# A nanobody against cytochrome c-type biogenesis protein H, swap by swap

The starting design is a 116-residue nanobody that sits against loops and strands of its target, using all three of its binding loops (CDRs) and some framework. The target is a cytochrome c-type biogenesis protein H Ig-like domain-containing protein from Nitrosomonadaceae. All structures and binding outcomes here are computed, not measured.

Target sequence: MNPFTAAANPTSGTLSGTVTLSASIAGKASPEDTLFIFARSTEGPPMPRAITVKKVKDLPVSFLLTDGMGARPDLKISNVPQLIITARISKSGKAMPESGDLQGLSQKVKPGDKDISIVIDQQIP

Starting nanobody: QVQLQESGGGLVQAGGSLRLSCVASGRSIRGMANVWFRQAPGKERKFVAAIDVEGTYYAESVKGRFTISRDNAKNTVHLQMNSLKPEDTAVYYCHSFDMDTLENYWGKGTQVTVSS

This is the structural model for those sequences.
């Protein structure tokens, strides 16, 4: 019997966790405002590897980002070593950041990370 | 609908410079991610540089040599390529991504050939 086993696949095409809204900034958001949650690689093209859309009224909200939810089929969570997730509340409904929008960023995460906590606690100047 | 047209490619000796331009028509590229990719014969298309409202981004192989810029008034993206090397030889493609619609637009490409 060969005692060597193949290493477990350390990556998956997912990132999951929760987004919360800081009490100190919550008064600046309306329930029907659009909430974007998107992951970008720390290196390479800045287009999202996954993006999903919620509403402020869904907060606090769980998210699941997967391969195939990105800007292009070749831009995957699973094919980069590190990502940052942004949660952004948009007044205009546009994903592009504008003055007055609210956001929070995750720490650096890797493909397959779970229980990622993102707090929306910044207002874009 | 956005249409992208590249120009500025050509033949240049190693160590030389070229400036690529990508003119967009149809609607404003303000707020989009604008990207240069390149593809050498028989190779996959590779990221070179990008610009969006949050900043500029470069592949490690081109940092310090290439500079991306955008002129929103002319709806144009530029790639200044300095200290060119034979390994920079490729077709360079302009690409625009609209995060609001998730639409991708591509130019037809411009050939850059760097001779030793």

Numbering runs sequentially along each chain, without an antibody scheme. The binder's Ala33, Val35, Phe47, Ala50, Tyr57 and Phe97 gather around the target loop from Gly44 to Pro48. In CDR2, Glu54 pairs with the target's Arg40 and Arg88, while CDR3 spans the target loops bearing Ala71 and Ala95. Each variant is made from the current lead, the best design so far, and compared with it.

## Asparagine 104 to aspartate

The binder's Asn104, in CDR3, hydrogen-bonds to the backbone of target Ala71 and rests against Arg72. Is predicted binding lower or higher after a swap to aspartate?

Lower. Asp104 makes no lasting contact with the target. Asparagine can donate a hydrogen bond to a backbone carbonyl and aspartate cannot, which probably outweighs any attraction to the arginine.

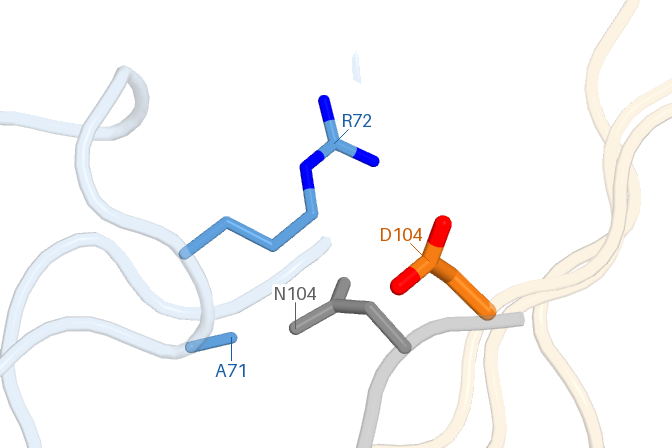
Asparagine 104 to aspartate, with the old side chain gray, the new one orange, and target Ala71 and Arg72 blue. These views use one predicted model apiece and draw its polar contacts as dashes; only those that persist from model to model count as bonds in the text.

## Aspartate 52 to glutamate

Asp52, in CDR2, only grazes the target's Arg40 and Pro46. If it became glutamate, would binding suffer?

Yes, binding is predicted to suffer. The longer side chain forms a salt bridge with Arg40 and lies against Pro46, so the contacts do not explain the loss. The extra length may be awkward to accommodate.

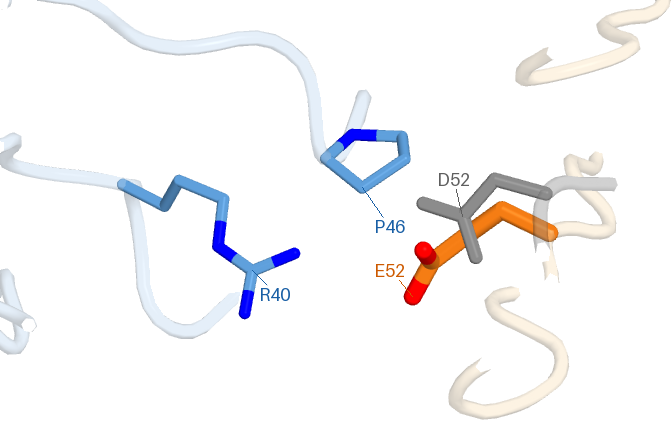
Aspartate 52 to glutamate, beside target Arg40 and Pro46.

## Aspartate 100 to asparagine

Asp100, in CDR3, touches the target's Lys94 and Ala95 and hydrogen-bonds to the Ala95 backbone. Does swapping it for asparagine raise binding?

It doesn't; it lowers predicted binding. Asn100 keeps the hydrogen bond and the Lys94 contact but loses the packing against Ala95. The shapes are similar, so the negative charge near the lysine may be what is missed.

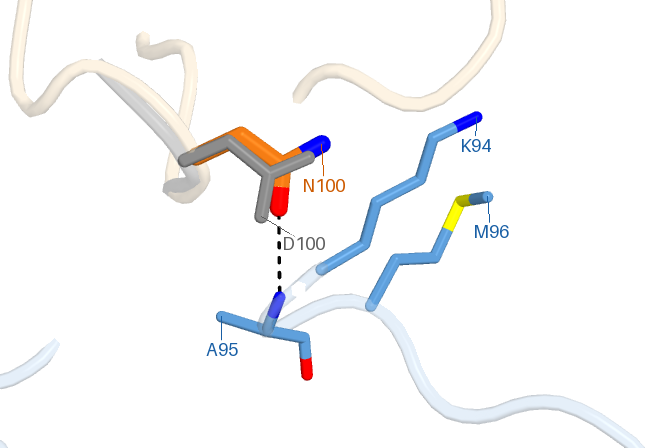
Aspartate 100 to asparagine, with target Lys94, Ala95 and Met96.

## Aspartate 52 to serine

This swap shortens and neutralizes the binder's Asp52, which brushes target Arg40 and Pro46. What is the call: keep, cut, or indifferent?

Cut; computed binding worsens sharply. The variant cannot be placed reliably on the target. Aspartate's faint contacts do not account for so large a drop, though it might help hold CDR2 in shape.

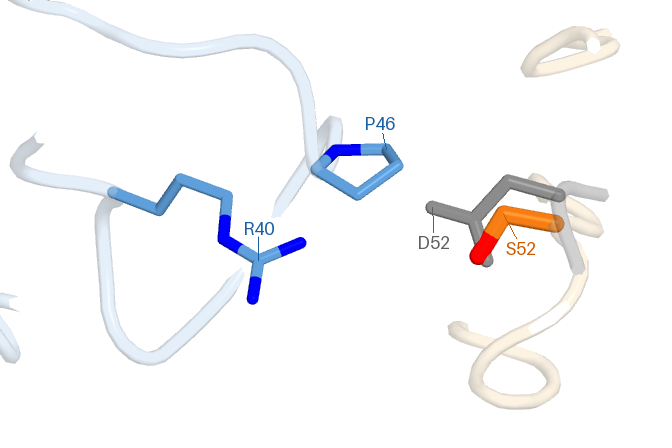
Aspartate 52 to serine, near target Arg40 and Pro46.

## Methionine 99 to phenylalanine

Met99, in CDR3, nestles among the target's Phe38, Ile51 and Ala95. Would phenylalanine give the target a stronger partner than the current lead?

No, a weaker one is predicted, and the starting design remains the lead. Phe99 touches Pro48 and Ala95 but loses Phe38 and Ile51. Elsewhere, binder Asp52 gains a salt bridge to target Arg40, and binder Trp106 loses contact with target Arg72. A rigid ring probably cannot follow methionine's flexible path.

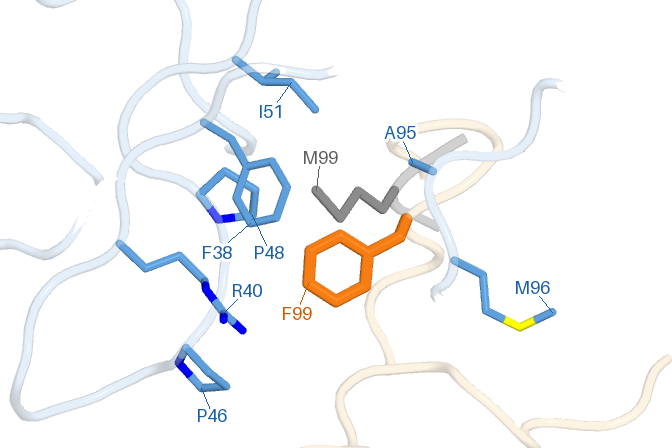
Methionine 99 to phenylalanine, among target residues including Phe38, Pro48, Ile51 and Ala95.

## Leucine 102 to phenylalanine

Leu102, in CDR3, scarcely reaches the target's Ile51 and Ala71. Is modelled binding lower or higher with phenylalanine?

Higher, and this variant becomes the current lead. Phe102 settles against target Ile51, Gly70 and Ala71. The likely benefit is reach: a larger side chain closes a gap that leucine leaves beside the nonpolar Ile51.

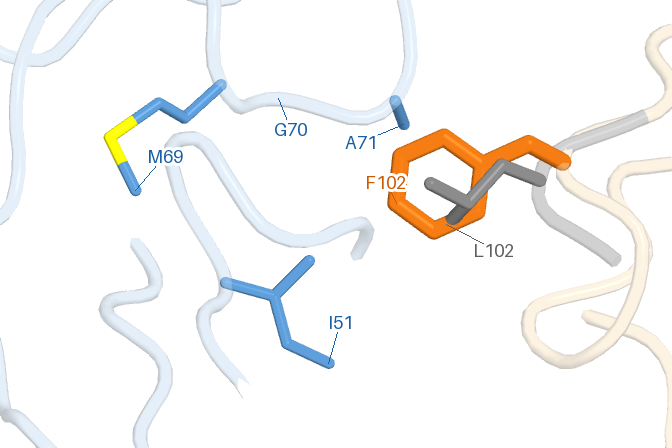
Leucine 102 to phenylalanine, with target Ile51, Met69, Gly70 and Ala71.

## Aspartate 100 to glutamate

In the current lead, Asp100 leans on target Lys94 and hydrogen-bonds to the Ala95 backbone. Would binding suffer with glutamate in its place?

Yes, predicted binding suffers badly. Glu100 retains both contacts and the charge, so these offer no explanation. Perhaps keeping the hydrogen bond with an extra carbon strains the loop.

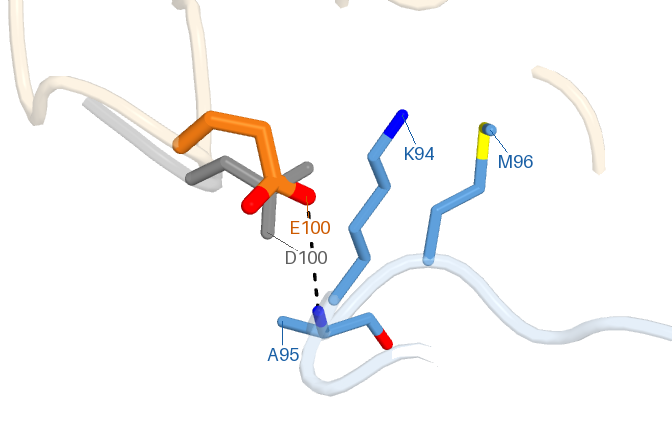
Aspartate 100 to glutamate, beside target Lys94, Ala95 and Met96.

## Methionine 99 to phenylalanine, revisited

With Phe102 in the binder, Met99 contacts target Phe38, Pro48, Ile51 and Ala95. Does phenylalanine at position 99 raise binding in this setting?

It doesn't; computed binding falls. The ring again keeps only Pro48 and Ala95. Losing Phe38 and Ile51 in both settings suggests that methionine fits better against these strand residues.

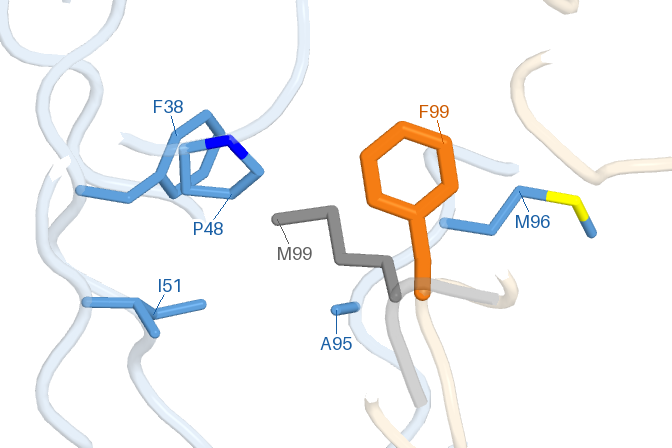
Methionine 99 to phenylalanine, with target Phe38, Pro48, Ile51, Ala95 and Met96.

## Aspartate 100 to glycine

Glycine would remove the side chain of binder Asp100, which meets target Lys94 and bonds to the Ala95 backbone. Is that a keep, a cut, or a matter of indifference?

A cut; predicted binding is far worse. Gly100 has no persistent hold on the target. Besides giving up the polar group, glycine may leave CDR3 too mobile.

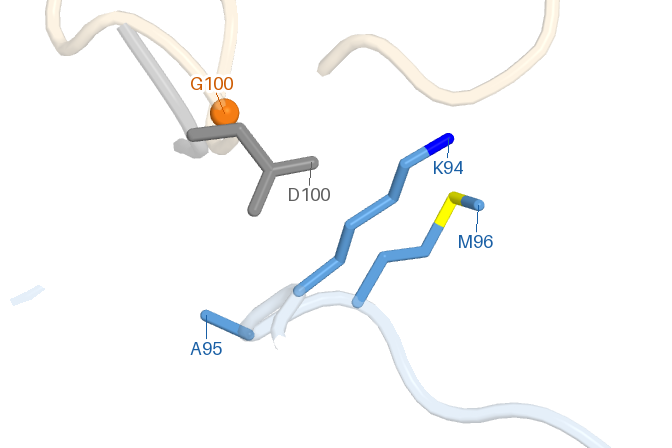
Aspartate 100 to glycine, near target Lys94, Ala95 and Met96.

## Phenylalanine 97 to lysine

Phe97, in CDR3, lies across the target's Met47, Pro48 and Ala71. Could lysine there make a stronger partner than the current lead?

No, a much weaker one is expected. No dependable bound arrangement emerges, so new contacts cannot be assigned. Replacing a ring with a charge against this nonpolar patch probably both removes packing and adds the cost of stripping water from the lysine.

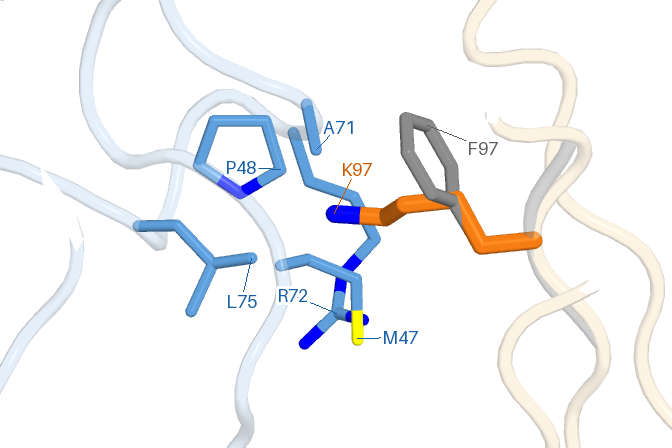
Phenylalanine 97 to lysine, overlaid on the earlier design's pose, with target Met47, Pro48, Ala71, Arg72 and Leu75.

## Glutamate 54 to serine

Glu54, in CDR2, forms salt bridges with target Arg40 and Arg88 and touches Pro97. Is binding lower or higher after a swap to serine?

Much lower, by prediction. Ser54 loses both bridges and only skims Pro97. Target Arg40 picks up a salt bridge from binder Asp52 and a hydrogen bond from binder Tyr57, but these apparently cannot replace an acid that reaches both arginines.

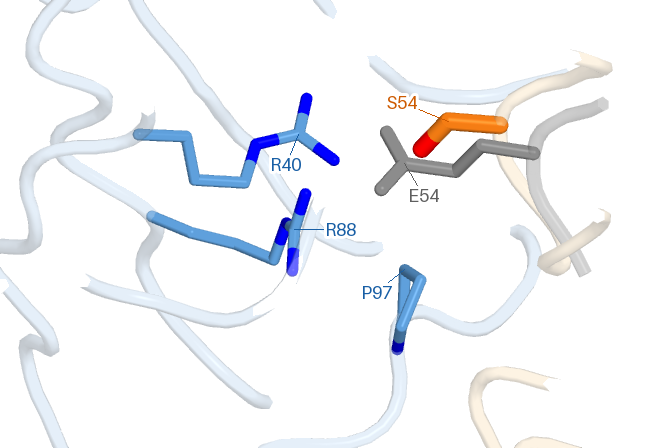
Glutamate 54 to serine, with target Arg40, Arg88 and Pro97.

## Asparagine 104 to aspartate, revisited

The current lead's Asn104 still bonds to the backbone of target Ala71 and touches Arg72. If aspartate replaced it now, would binding suffer?

Yes, modelled binding suffers again. Asp104 holds no stable contact, and binder Phe97 loses its contact with target Pro48. The repeat supports the idea that this spot needs a hydrogen-bond donor.

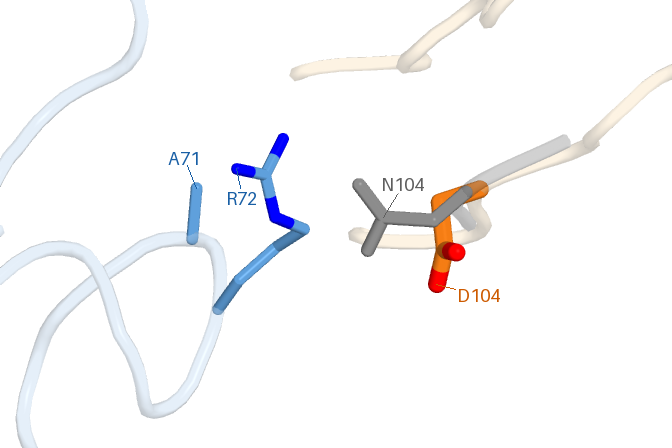
Asparagine 104 to aspartate, beside target Ala71 and Arg72.

## Phenylalanine 102 to arginine

The binder's Phe102 covers target Ile51, Gly70 and Ala71. Does a swap to arginine raise binding?

It doesn't; predicted binding is about flat, and the lead keeps phenylalanine. Arg102 retains only the Ile51 contact, plausibly through its long hydrocarbon stem. Reaching Ile51 may therefore matter more than having a ring or covering the neighboring loop.

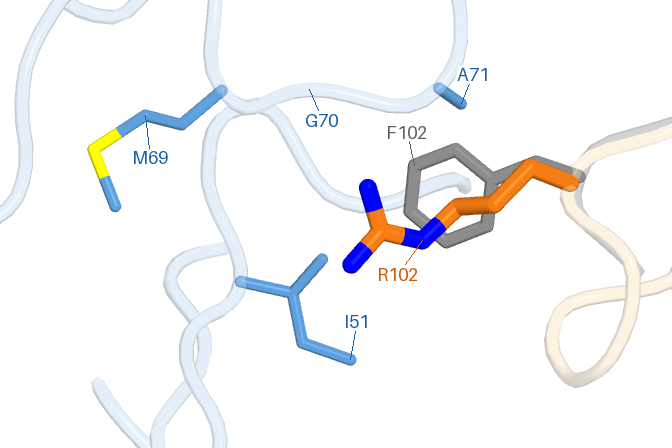
Phenylalanine 102 to arginine, with target Ile51, Met69, Gly70 and Ala71.

## Alanine 33 to isoleucine

Ala33, in CDR1, touches the target's Met47. What is the call on isoleucine: keep, cut, or indifferent?

Keep; predicted binding improves, making this the current lead. Ile33 contacts target Pro46 as well as Met47, and binder Asp52 and Met99 both gain contact with target Met96. The branched side chain probably fills space beside the nonpolar loop, and the closer fit around Met96 may also contribute.

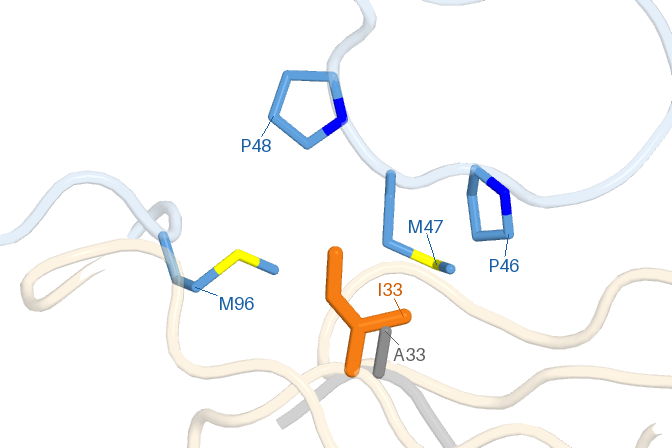
Alanine 33 to isoleucine, with target Pro46, Met47, Pro48 and Met96.

## Aspartate 100 to serine

The binder's Asp100 still rests on target Lys94 and bonds to the Ala95 backbone. Would serine offer the target a stronger partner than the current lead?

No, the prediction is a weaker one, so aspartate stays. Ser100 preserves the hydrogen bond but loses Lys94. Like asparagine, it seems to be a partial substitute, short and polar but lacking the charge.

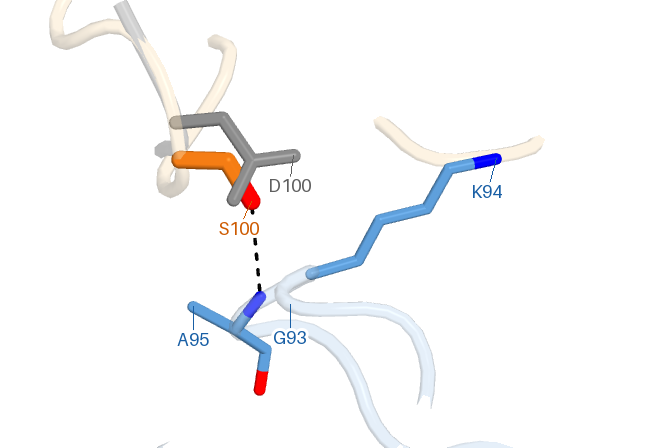
Aspartate 100 to serine, beside target Gly93, Lys94 and Ala95.

## What does this target want from a binder?

The best design carries two swaps, leucine 102 to phenylalanine and alanine 33 to isoleucine. It is predicted to bind far better than the start, and its interface is modelled with confidence.

Final nanobody: QVQLQESGGGLVQAGGSLRLSCVASGRSIRGMINVWFRQAPGKERKFVAAIDVEGTYYAESVKGRFTISRDNAKNTVHLQMNSLKPEDTAVYYCHSFDMDTFENYWGKGTQVTVSS

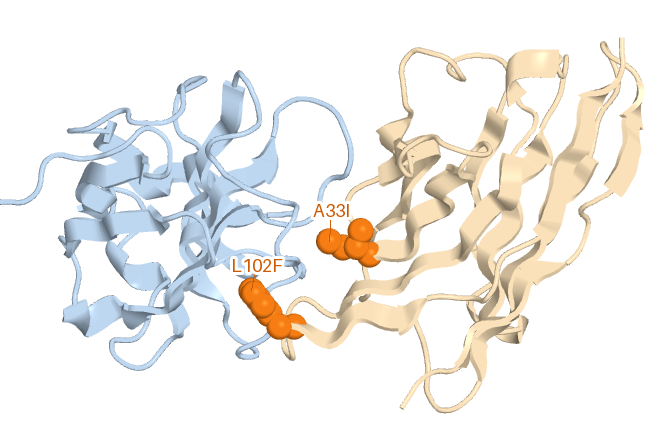
The final complex, with the target pale blue, the binder pale orange, and side chains that differ from the start as orange spheres.

The predictions favor nonpolar cover for the target's Gly44 to Pro48 loop, including isoleucine over alanine at binder position 33 and phenylalanine at 97. Around target Ile51 and Phe38, they favor a flexible methionine at binder position 99 and a large side chain at 102, where phenylalanine and arginine do about equally well. The binder's Val35, Phe47, Ala50, Val53, Tyr57 and Trp106 add packing, and its His95 hydrogen-bonds to target Arg72, but no swap tests these positions.

The polar preferences look narrow. The predictions favor binder Glu54 for target Arg40 and Arg88, binder Asp100 for target Lys94 and the Ala95 backbone, and binder Asn104 for the target's Ala71 backbone. They also favor keeping the binder's Asp52, despite its modest contacts.

On the binder, they argue against lengthening or neutralizing the aspartates at 52 and 100, and against serine at 54, lysine at 97, phenylalanine at 99 and aspartate at 104. An added salt bridge is no assurance of better predicted binding; both gains here come from enlarging a nonpolar side chain already near the target.